# Side-chain swaps in a minibinder against an Azospirillum DUF2336 protein

A methionine, set in a small nonpolar patch with charged residues around it, distinguishes the binding site on this DUF2336 domain-containing protein from Azospirillum. A 65-residue, three-helix minibinder was varied against the site, with each trial made from and compared with the current lead. All structures and effects described here were predicted by a model rather than measured, and real binding may differ.

Target sequence: MVTPDDLRAAFQAVLAGTADALAISRVRRVVADGDPLLLYVHLGHRETAVERLLEALVRLDPTAARLAVVAGMHLRLAPSLIAAWARLGEGSLPKKKQ

Starting binder sequence: SREKYIAFLEGKAADKEAFVAEQIKEFEERKKREPGYYSEDETFTKEDAEILYNDVVEAIKELKQ

Predicted complex (target, then binder):
Amino acid sequence: MVTPDDLRAAFQAVLAGTADALAISRVRRVVADGDPLLLYVHLGHRETAVERLLEALVRLDPTAARLAVVAGMHLRLAPSLIAAWARLGEGSLPKKKQ
Amino acid sequence: SREKYIAFLEGKAADKEAFVAEQIKEFEERKKREPGYYSEDETFTKEDAEILYNDVVEAIKELKQ
């Protein structure tokens, strides 16, 4: 069972860049479930705070980029940020594989 | 919640020209609403919006699998 305090700790760990796999998984689950209230409540009811959380999540776990695009579109986050995540999902980083 | 995302995204993707125009407008509105958060010369072009559109289309396909 995941408590509200556990979720808050996971959000803070992701924002701080120190999240472990469990914290990352918990944040991914909230995002995938489309529950913007939990993101919004814990992040001070600001679009920029949600954007910072998703940016931090994708930085820690680049496979979350497509999920971030989906959530960002639903939450009407900044188009420039969502497009940056979209570029990651398109494999627009072939130089990373060299 | 996958069904909710699918329905929403399909609505957004129904008209590519409308989608592109909406994203450019939203970016410009964000620059006005959040002065200092974006650099003054930061831009969001039609090409940027088309990249986003294509990813939304691909996201819909993945969600339906």

In the starting model, binder Phe8, Phe19, Leu52 and Val56 gathered around target Met73, while binder Phe27 and Phe44 covered target Pro79 and Ser80. Acidic binder residues paired with target Arg66, Arg76 and Arg87, and binder arginines with target Glu47 and Glu51.

## Trial 1: Lys4 to glutamate, Gln23 to alanine, Arg30 to lysine

Glutamate in place of binder Lys4, alanine in place of Gln23 and lysine in place of Arg30 were predicted to weaken binding greatly. Lys4 had hydrogen-bonded to the backbone of target Gly34, Gln23 had grazed target Met73 and Pro79, and Arg30 had formed salt bridges with target Glu47 and Glu51. The variant could not be placed reliably, and no single swap could be blamed.

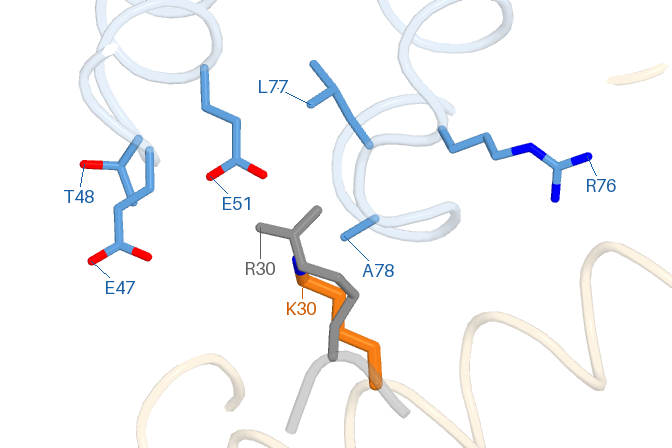
Lysine in place of binder Arg30 near target Glu47 and Glu51, with the old side chain gray, the new one orange and target residues blue. Each close-up shows one of several predicted models, with close polar atoms joined by dashes; some don't hold up in repeat predictions, and the text doesn't count them.

## Trial 2: Gln23 to methionine

Methionine in place of binder Gln23 came out ahead in the prediction and became the current lead. Where glutamine had hardly reached target Met73 and Pro79, methionine packed against both, although binder Glu26 lost its contact with that proline. A flexible, nonpolar chain probably suited this patch better than a polar amide.

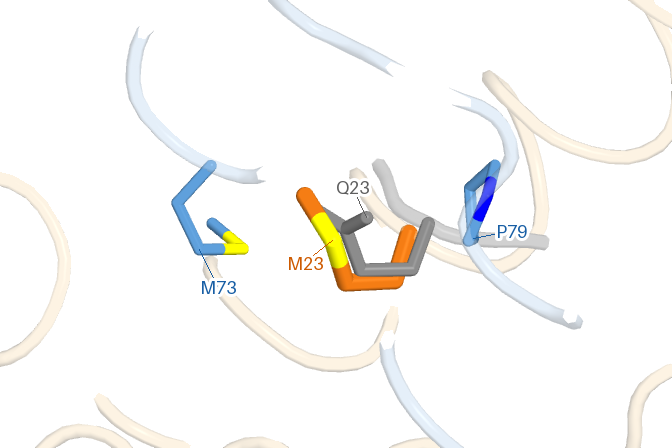
Methionine in place of binder Gln23, beside target Met73 and Pro79.

## Trial 3: Phe27 to isoleucine, Tyr38 to methionine

With isoleucine in place of Phe27 and methionine in place of Tyr38, the binder fell far behind in the prediction. Phe27 had rested on target Pro79 and Ser80, and Tyr38 on target Ala78. Removing both rings may have left that stretch poorly covered, but no dependable pose emerged to show it.

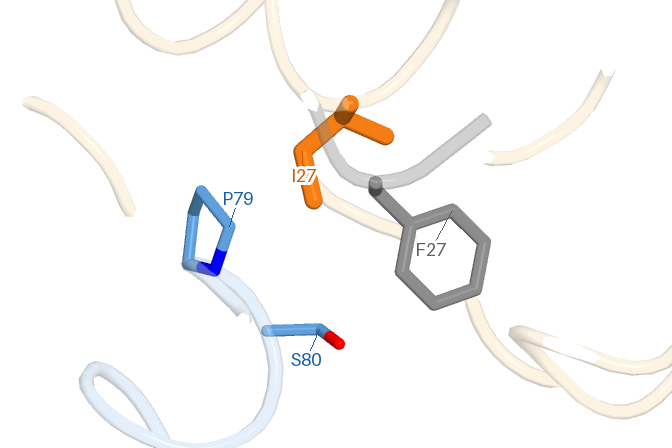
Isoleucine in place of binder Phe27, beside target Pro79 and Ser80.

## Trial 4: Glu42 to aspartate, Asp48 to valine

Aspartate in place of binder Glu42, with valine in place of Asp48, was predicted to weaken binding sharply. Glu42, in a loop, had only brushed target Ser80, whereas Asp48, in the third helix, had paired with target Arg87. The new pose was uncertain, but valine cannot form that salt bridge, making it the likelier cause.

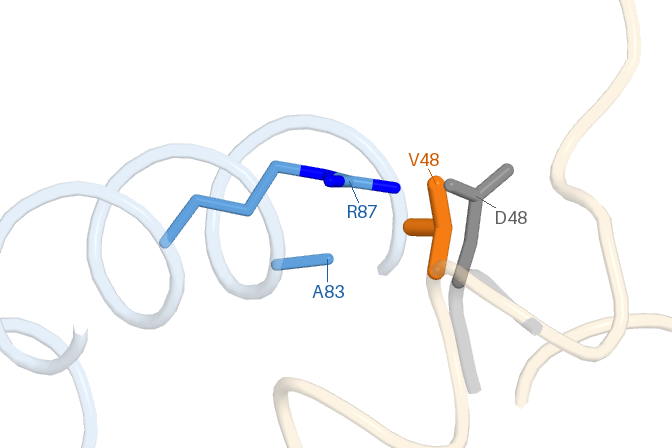
Valine in place of binder Asp48 near target Ala83 and Arg87, with the variant overlaid on the earlier pose.

## Trial 5: Tyr5 to leucine, Val56 to leucine, Glu62 to proline

Leucine in place of both binder Tyr5 and Val56, with proline in place of Glu62, came out far behind in the prediction. Tyr5 had hydrogen-bonded to the backbone of target Val31 and lain against target Val70 and His74. Val56 had met target Met73, and Glu62 had paired with target Arg66. Proline removed a charge and may have disturbed the helix, though the model settled on no trustworthy arrangement.

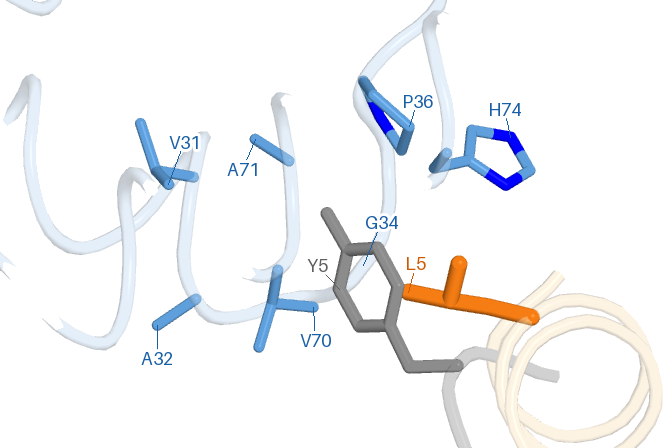
Leucine in place of binder Tyr5, near target Val31, Val70 and His74.

## Trial 6: Arg33 to leucine, Leu52 to proline, Leu63 to tyrosine

Predicted binding was essentially unchanged by leucine in place of binder Arg33, proline in place of Leu52 and tyrosine in place of Leu63, and the swaps were not kept. Position 33 lost its salt bridge to target Glu47, while Tyr63 only skimmed target Ala32. Pro52 stayed on target Ile82 and Ala83, exchanging Met73 for Ala86, and binder Met23 reached target Ile82. Gains may have offset losses, even though proline usually strains a helix.

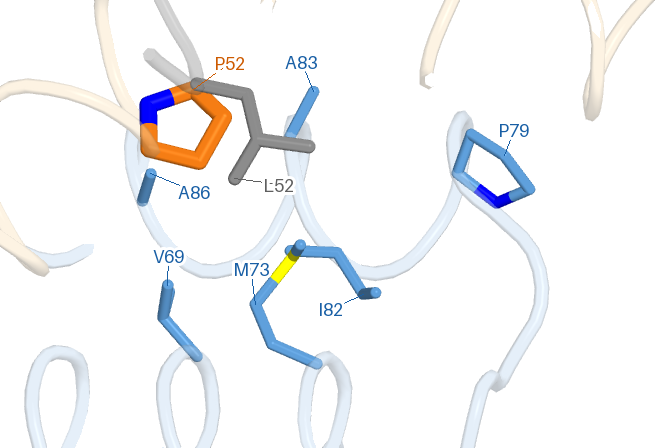
Proline in place of binder Leu52, near target Met73, Ile82, Ala83 and Ala86.

## Trial 7: Met23 to glutamine, Arg30 to glutamate

Glutamine in place of binder Met23 and glutamate in place of Arg30 were predicted to weaken binding substantially. Neither new residue held a lasting contact. Position 23 left target Met73 and Pro79, and position 30 lost its salt bridges to target Glu47 and Glu51. Repulsion between like charges probably added to the cost of reversing the earlier methionine swap.

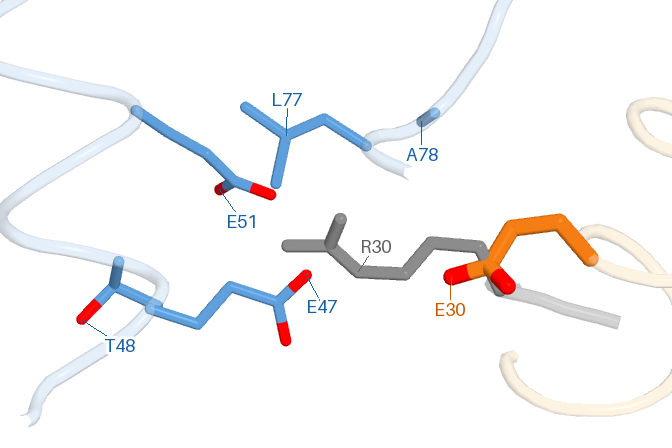
Glutamate in place of binder Arg30, near target Glu47, Glu51 and Ala78.

## Trial 8: Ile51 to glutamine, Leu52 to methionine

A binder carrying glutamine in place of Ile51 and methionine in place of Leu52 came out far behind in the prediction. Ile51 had packed against target Ala86 and Arg87, but glutamine scarcely met the arginine. Met52 kept target Ile82 and Ala83 while losing Met73. Binder Val56 also left that methionine, and binder Asp55 lost its salt bridge to target Arg66, suggesting a looser fit along the third helix.

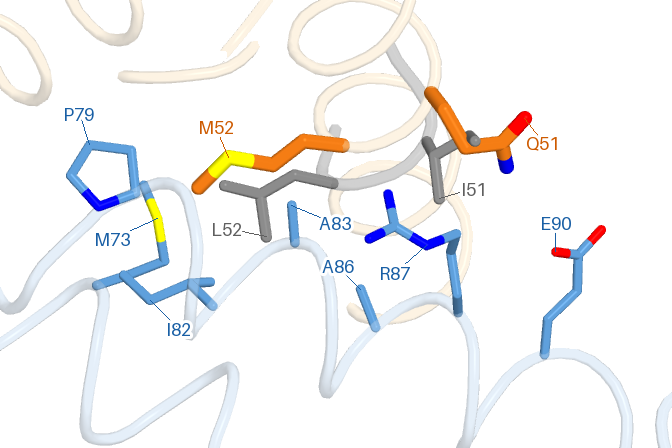
Glutamine in place of binder Ile51 and methionine in place of Leu52, near target Met73, Ile82 and Arg87.

## Trial 9: Arg30 to lysine, Leu52 to isoleucine

Lysine in place of binder Arg30 and isoleucine in place of Leu52 were predicted to strengthen binding, and both entered the current lead. Lys30 gave up target Glu51 but kept Glu47 and Ala78, adding contact with Pro79 and a hydrogen bond to the backbone of Arg76. Ile52 held target Ile82 and Ala83, although it and binder Val56 no longer met target Met73. The backbone hydrogen bond may have helped, but neither swap was tested alone. Lysine's success here suggested that the loss in trial 1 involved its companion swaps.

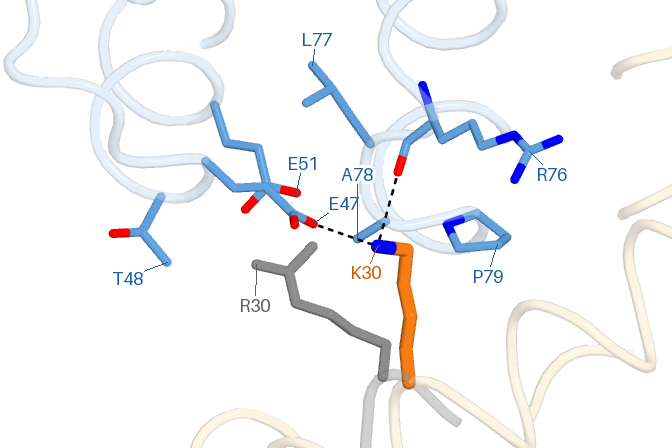
Lysine in place of binder Arg30, near target Glu47, Arg76, Ala78 and Pro79.

## Trial 10: Asp48 to glutamate, Ile51 to threonine, Asp55 to lysine

Together, glutamate in place of binder Asp48, threonine in place of Ile51 and lysine in place of Asp55 fell far behind in the prediction. Asp48 and Ile51 had engaged target Arg87, and Asp55 had paired with target Arg66. No reliable complex was obtained, but a positive lysine facing that arginine was a plausible liability.

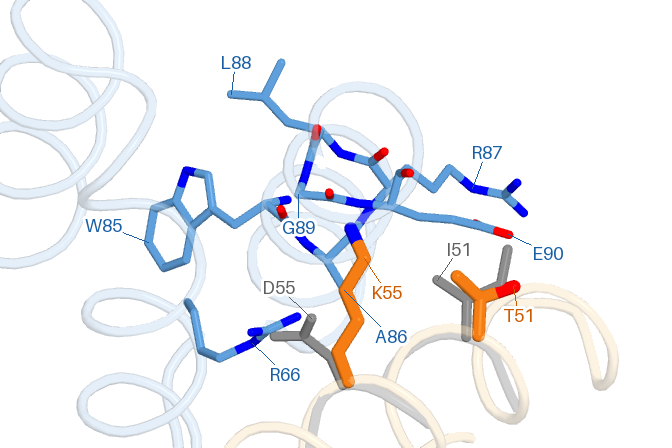
Lysine in place of binder Asp55 and threonine in place of Ile51, overlaid on the earlier pose near target Arg66, Ala86 and Arg87.

## Trial 11: Asp48 to isoleucine, Ile52 to tryptophan

Isoleucine in place of binder Asp48 and tryptophan in place of Ile52 were predicted to weaken binding severely. The first removed the charge that had paired with target Arg87, and the second put a large ring where isoleucine had fitted against target Ile82 and Ala83. Either could explain why the binder's position became uncertain.

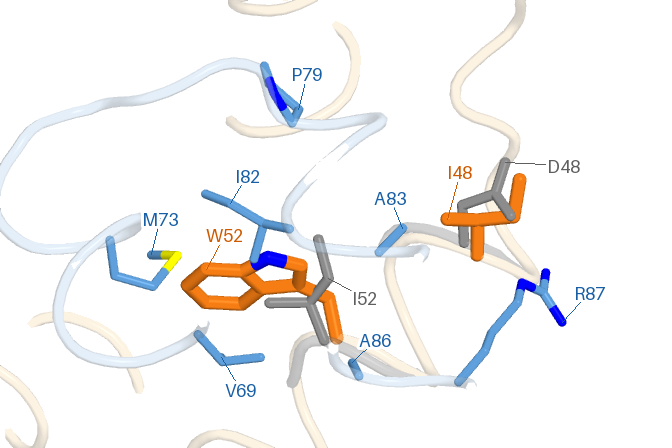
Tryptophan in place of binder Ile52 and isoleucine in place of Asp48, overlaid on the earlier pose near target Ile82, Ala83 and Arg87.

## Trial 12: Asp48 to glutamate, Ile52 to threonine, Glu62 to arginine

With glutamate in place of Asp48, threonine in place of Ile52 and arginine in place of Glu62, the binder came out far behind in the prediction. Its pose was too doubtful to interpret. Glutamate preserved the charge facing target Arg87, but threonine may have been too polar for target Ile82 and Ala83, and arginine may have repelled target Arg66.

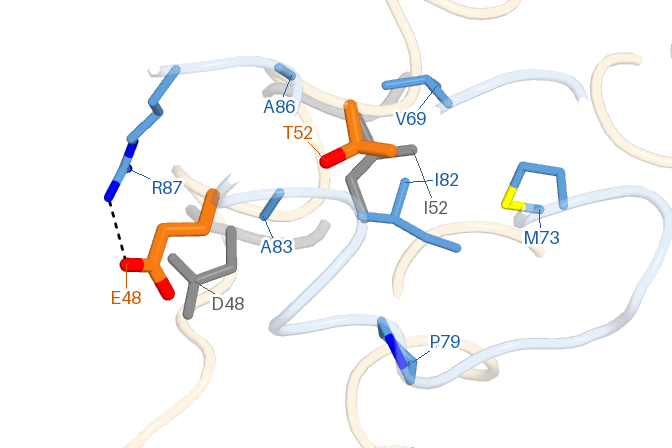
Threonine in place of binder Ile52 and glutamate in place of Asp48, near target Ile82, Ala83 and Arg87.

## Trial 13: Ile52 to tyrosine

Tyrosine in place of binder Ile52 was, by itself, predicted to weaken binding greatly. Isoleucine had sat against target Ile82 and Ala83, and with tyrosine no convincing pose remained. The space between the helices probably could not take an aromatic ring, consistent with the tryptophan variant.

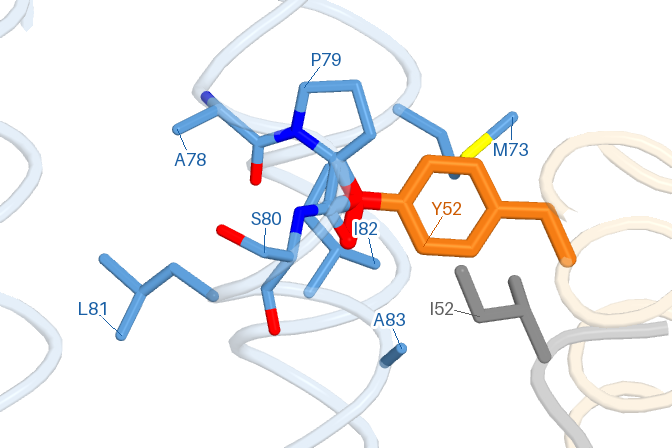
Tyrosine in place of binder Ile52, near target Met73, Pro79, Ile82 and Ala83.

## Trial 14: Phe44 to tyrosine

Tyrosine in place of binder Phe44 came out far behind in the prediction. Both versions of this loop residue lay against target Pro79 and Ser80, and binder Lys30 even gained contact with target Leu77. The added hydroxyl may have been unfavorable, but the contacts did not explain the loss.

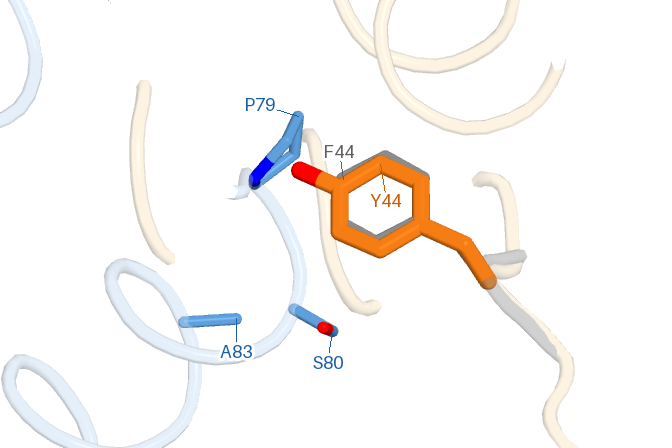
Tyrosine in place of binder Phe44, beside target Pro79, Ser80 and Ala83.

## Trial 15: Met23 to isoleucine

Isoleucine in place of binder Met23 was predicted to weaken binding. It still met target Met73 and Pro79, so no lost contact accounted for the result. Methionine's longer, unbranched chain may have followed the surface more closely.

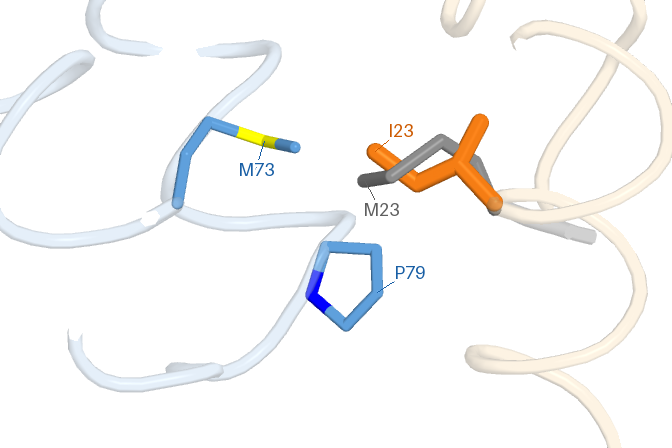
Isoleucine in place of binder Met23, beside target Met73 and Pro79.

## Trial 16: Tyr5 to serine, Phe27 to leucine, Asp55 to glutamate

Serine in place of binder Tyr5, leucine in place of Phe27 and glutamate in place of Asp55 came out far ahead in the prediction, and all joined the current lead. Ser5 traded tyrosine's packing against target Gly34, Val70 and His74 for a hydrogen bond to that histidine. Leu27 still covered target Pro79 and Ser80. Glu55 kept target Val69 and the salt bridge to Arg66, but left Ala86.

Elsewhere, binder Lys12 reached target Met73, binder Lys30 met target Leu77, and binder Tyr38 hydrogen-bonded to target Glu51. Smaller residues at positions 5 and 27 may have let the binder settle more favorably, but the credit could not be divided among the swaps.

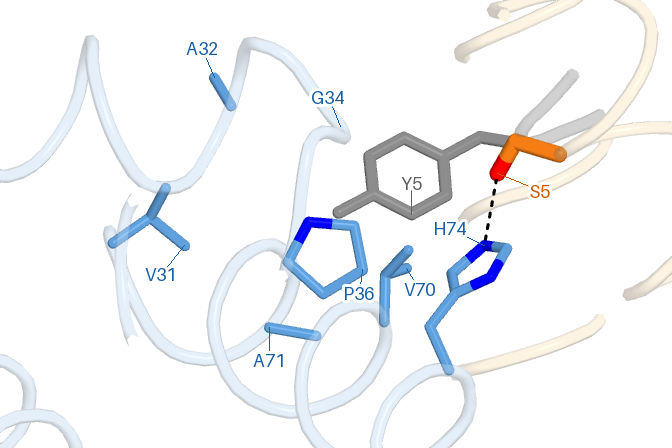
Serine in place of binder Tyr5, near target Gly34, Val70 and His74.

## Trial 17: Ala59 to glutamate

Glutamate in place of binder Ala59 came out about level in the prediction and was not kept. It retained alanine's contact with target Arg66 and added Val70, without forming a salt bridge. Losses elsewhere may have cancelled the gain: binder Ser5, Leu9 and Glu55 parted from target His74, Val70 and Val69, respectively.

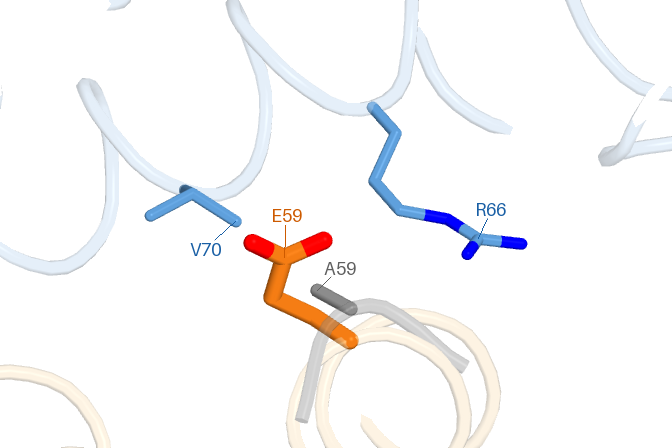
Glutamate in place of binder Ala59, beside target Arg66 and Val70.

## The final design

The best design overall came from trial 16. It carried Ser5, Met23, Leu27, Lys30, Ile52 and Glu55 as its changes, and came out far ahead of the starting binder in the prediction, with a confidently modelled interface.

Final binder sequence: SREKSIAFLEGKAADKEAFVAEMIKELEEKKKREPGYYSEDETFTKEDAEIIYNEVVEAIKELKQ

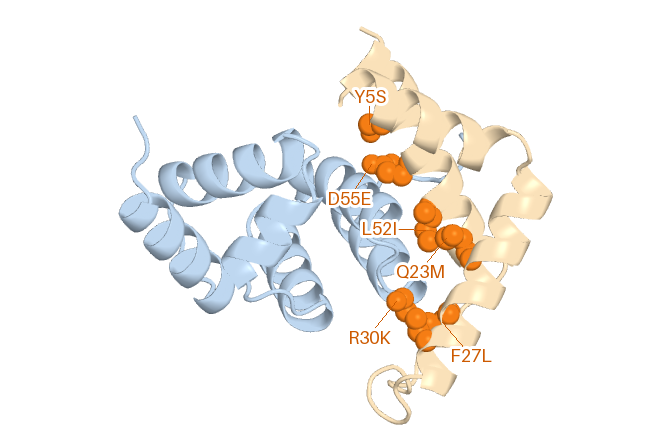
The whole final complex, with the target pale blue, the binder pale orange and side chains that differ from the start as orange spheres.

## What this target wants from a binder

The predictions favored a nonpolar center. Binder Phe8, Phe19, Met23 and Val56 surrounded target Met73, with methionine preferred to glutamine or isoleucine at position 23. Binder Leu27 and Phe44 covered target Pro79 and Ser80, and a compact aliphatic residue at position 52 suited target Ile82 and Ala83.

Around that center, the favored design matched the target's charges. Binder Glu26 faced target Arg76, binder Asp48 faced target Arg87, and binder Glu55 and Glu62 faced target Arg66. Binder Lys30 engaged both target Glu47 and the Arg76 backbone, while binder Ser5 and Tyr38 supplied hydrogen bonds to target His74 and Glu51.

The clearest things to avoid were tyrosine at binder position 44 or 52, each predicted to weaken binding greatly on its own. The predictions also disfavored reversed charges at positions 30, 55 and 62 and every tested replacement of Asp48, although those swaps were only seen alongside others.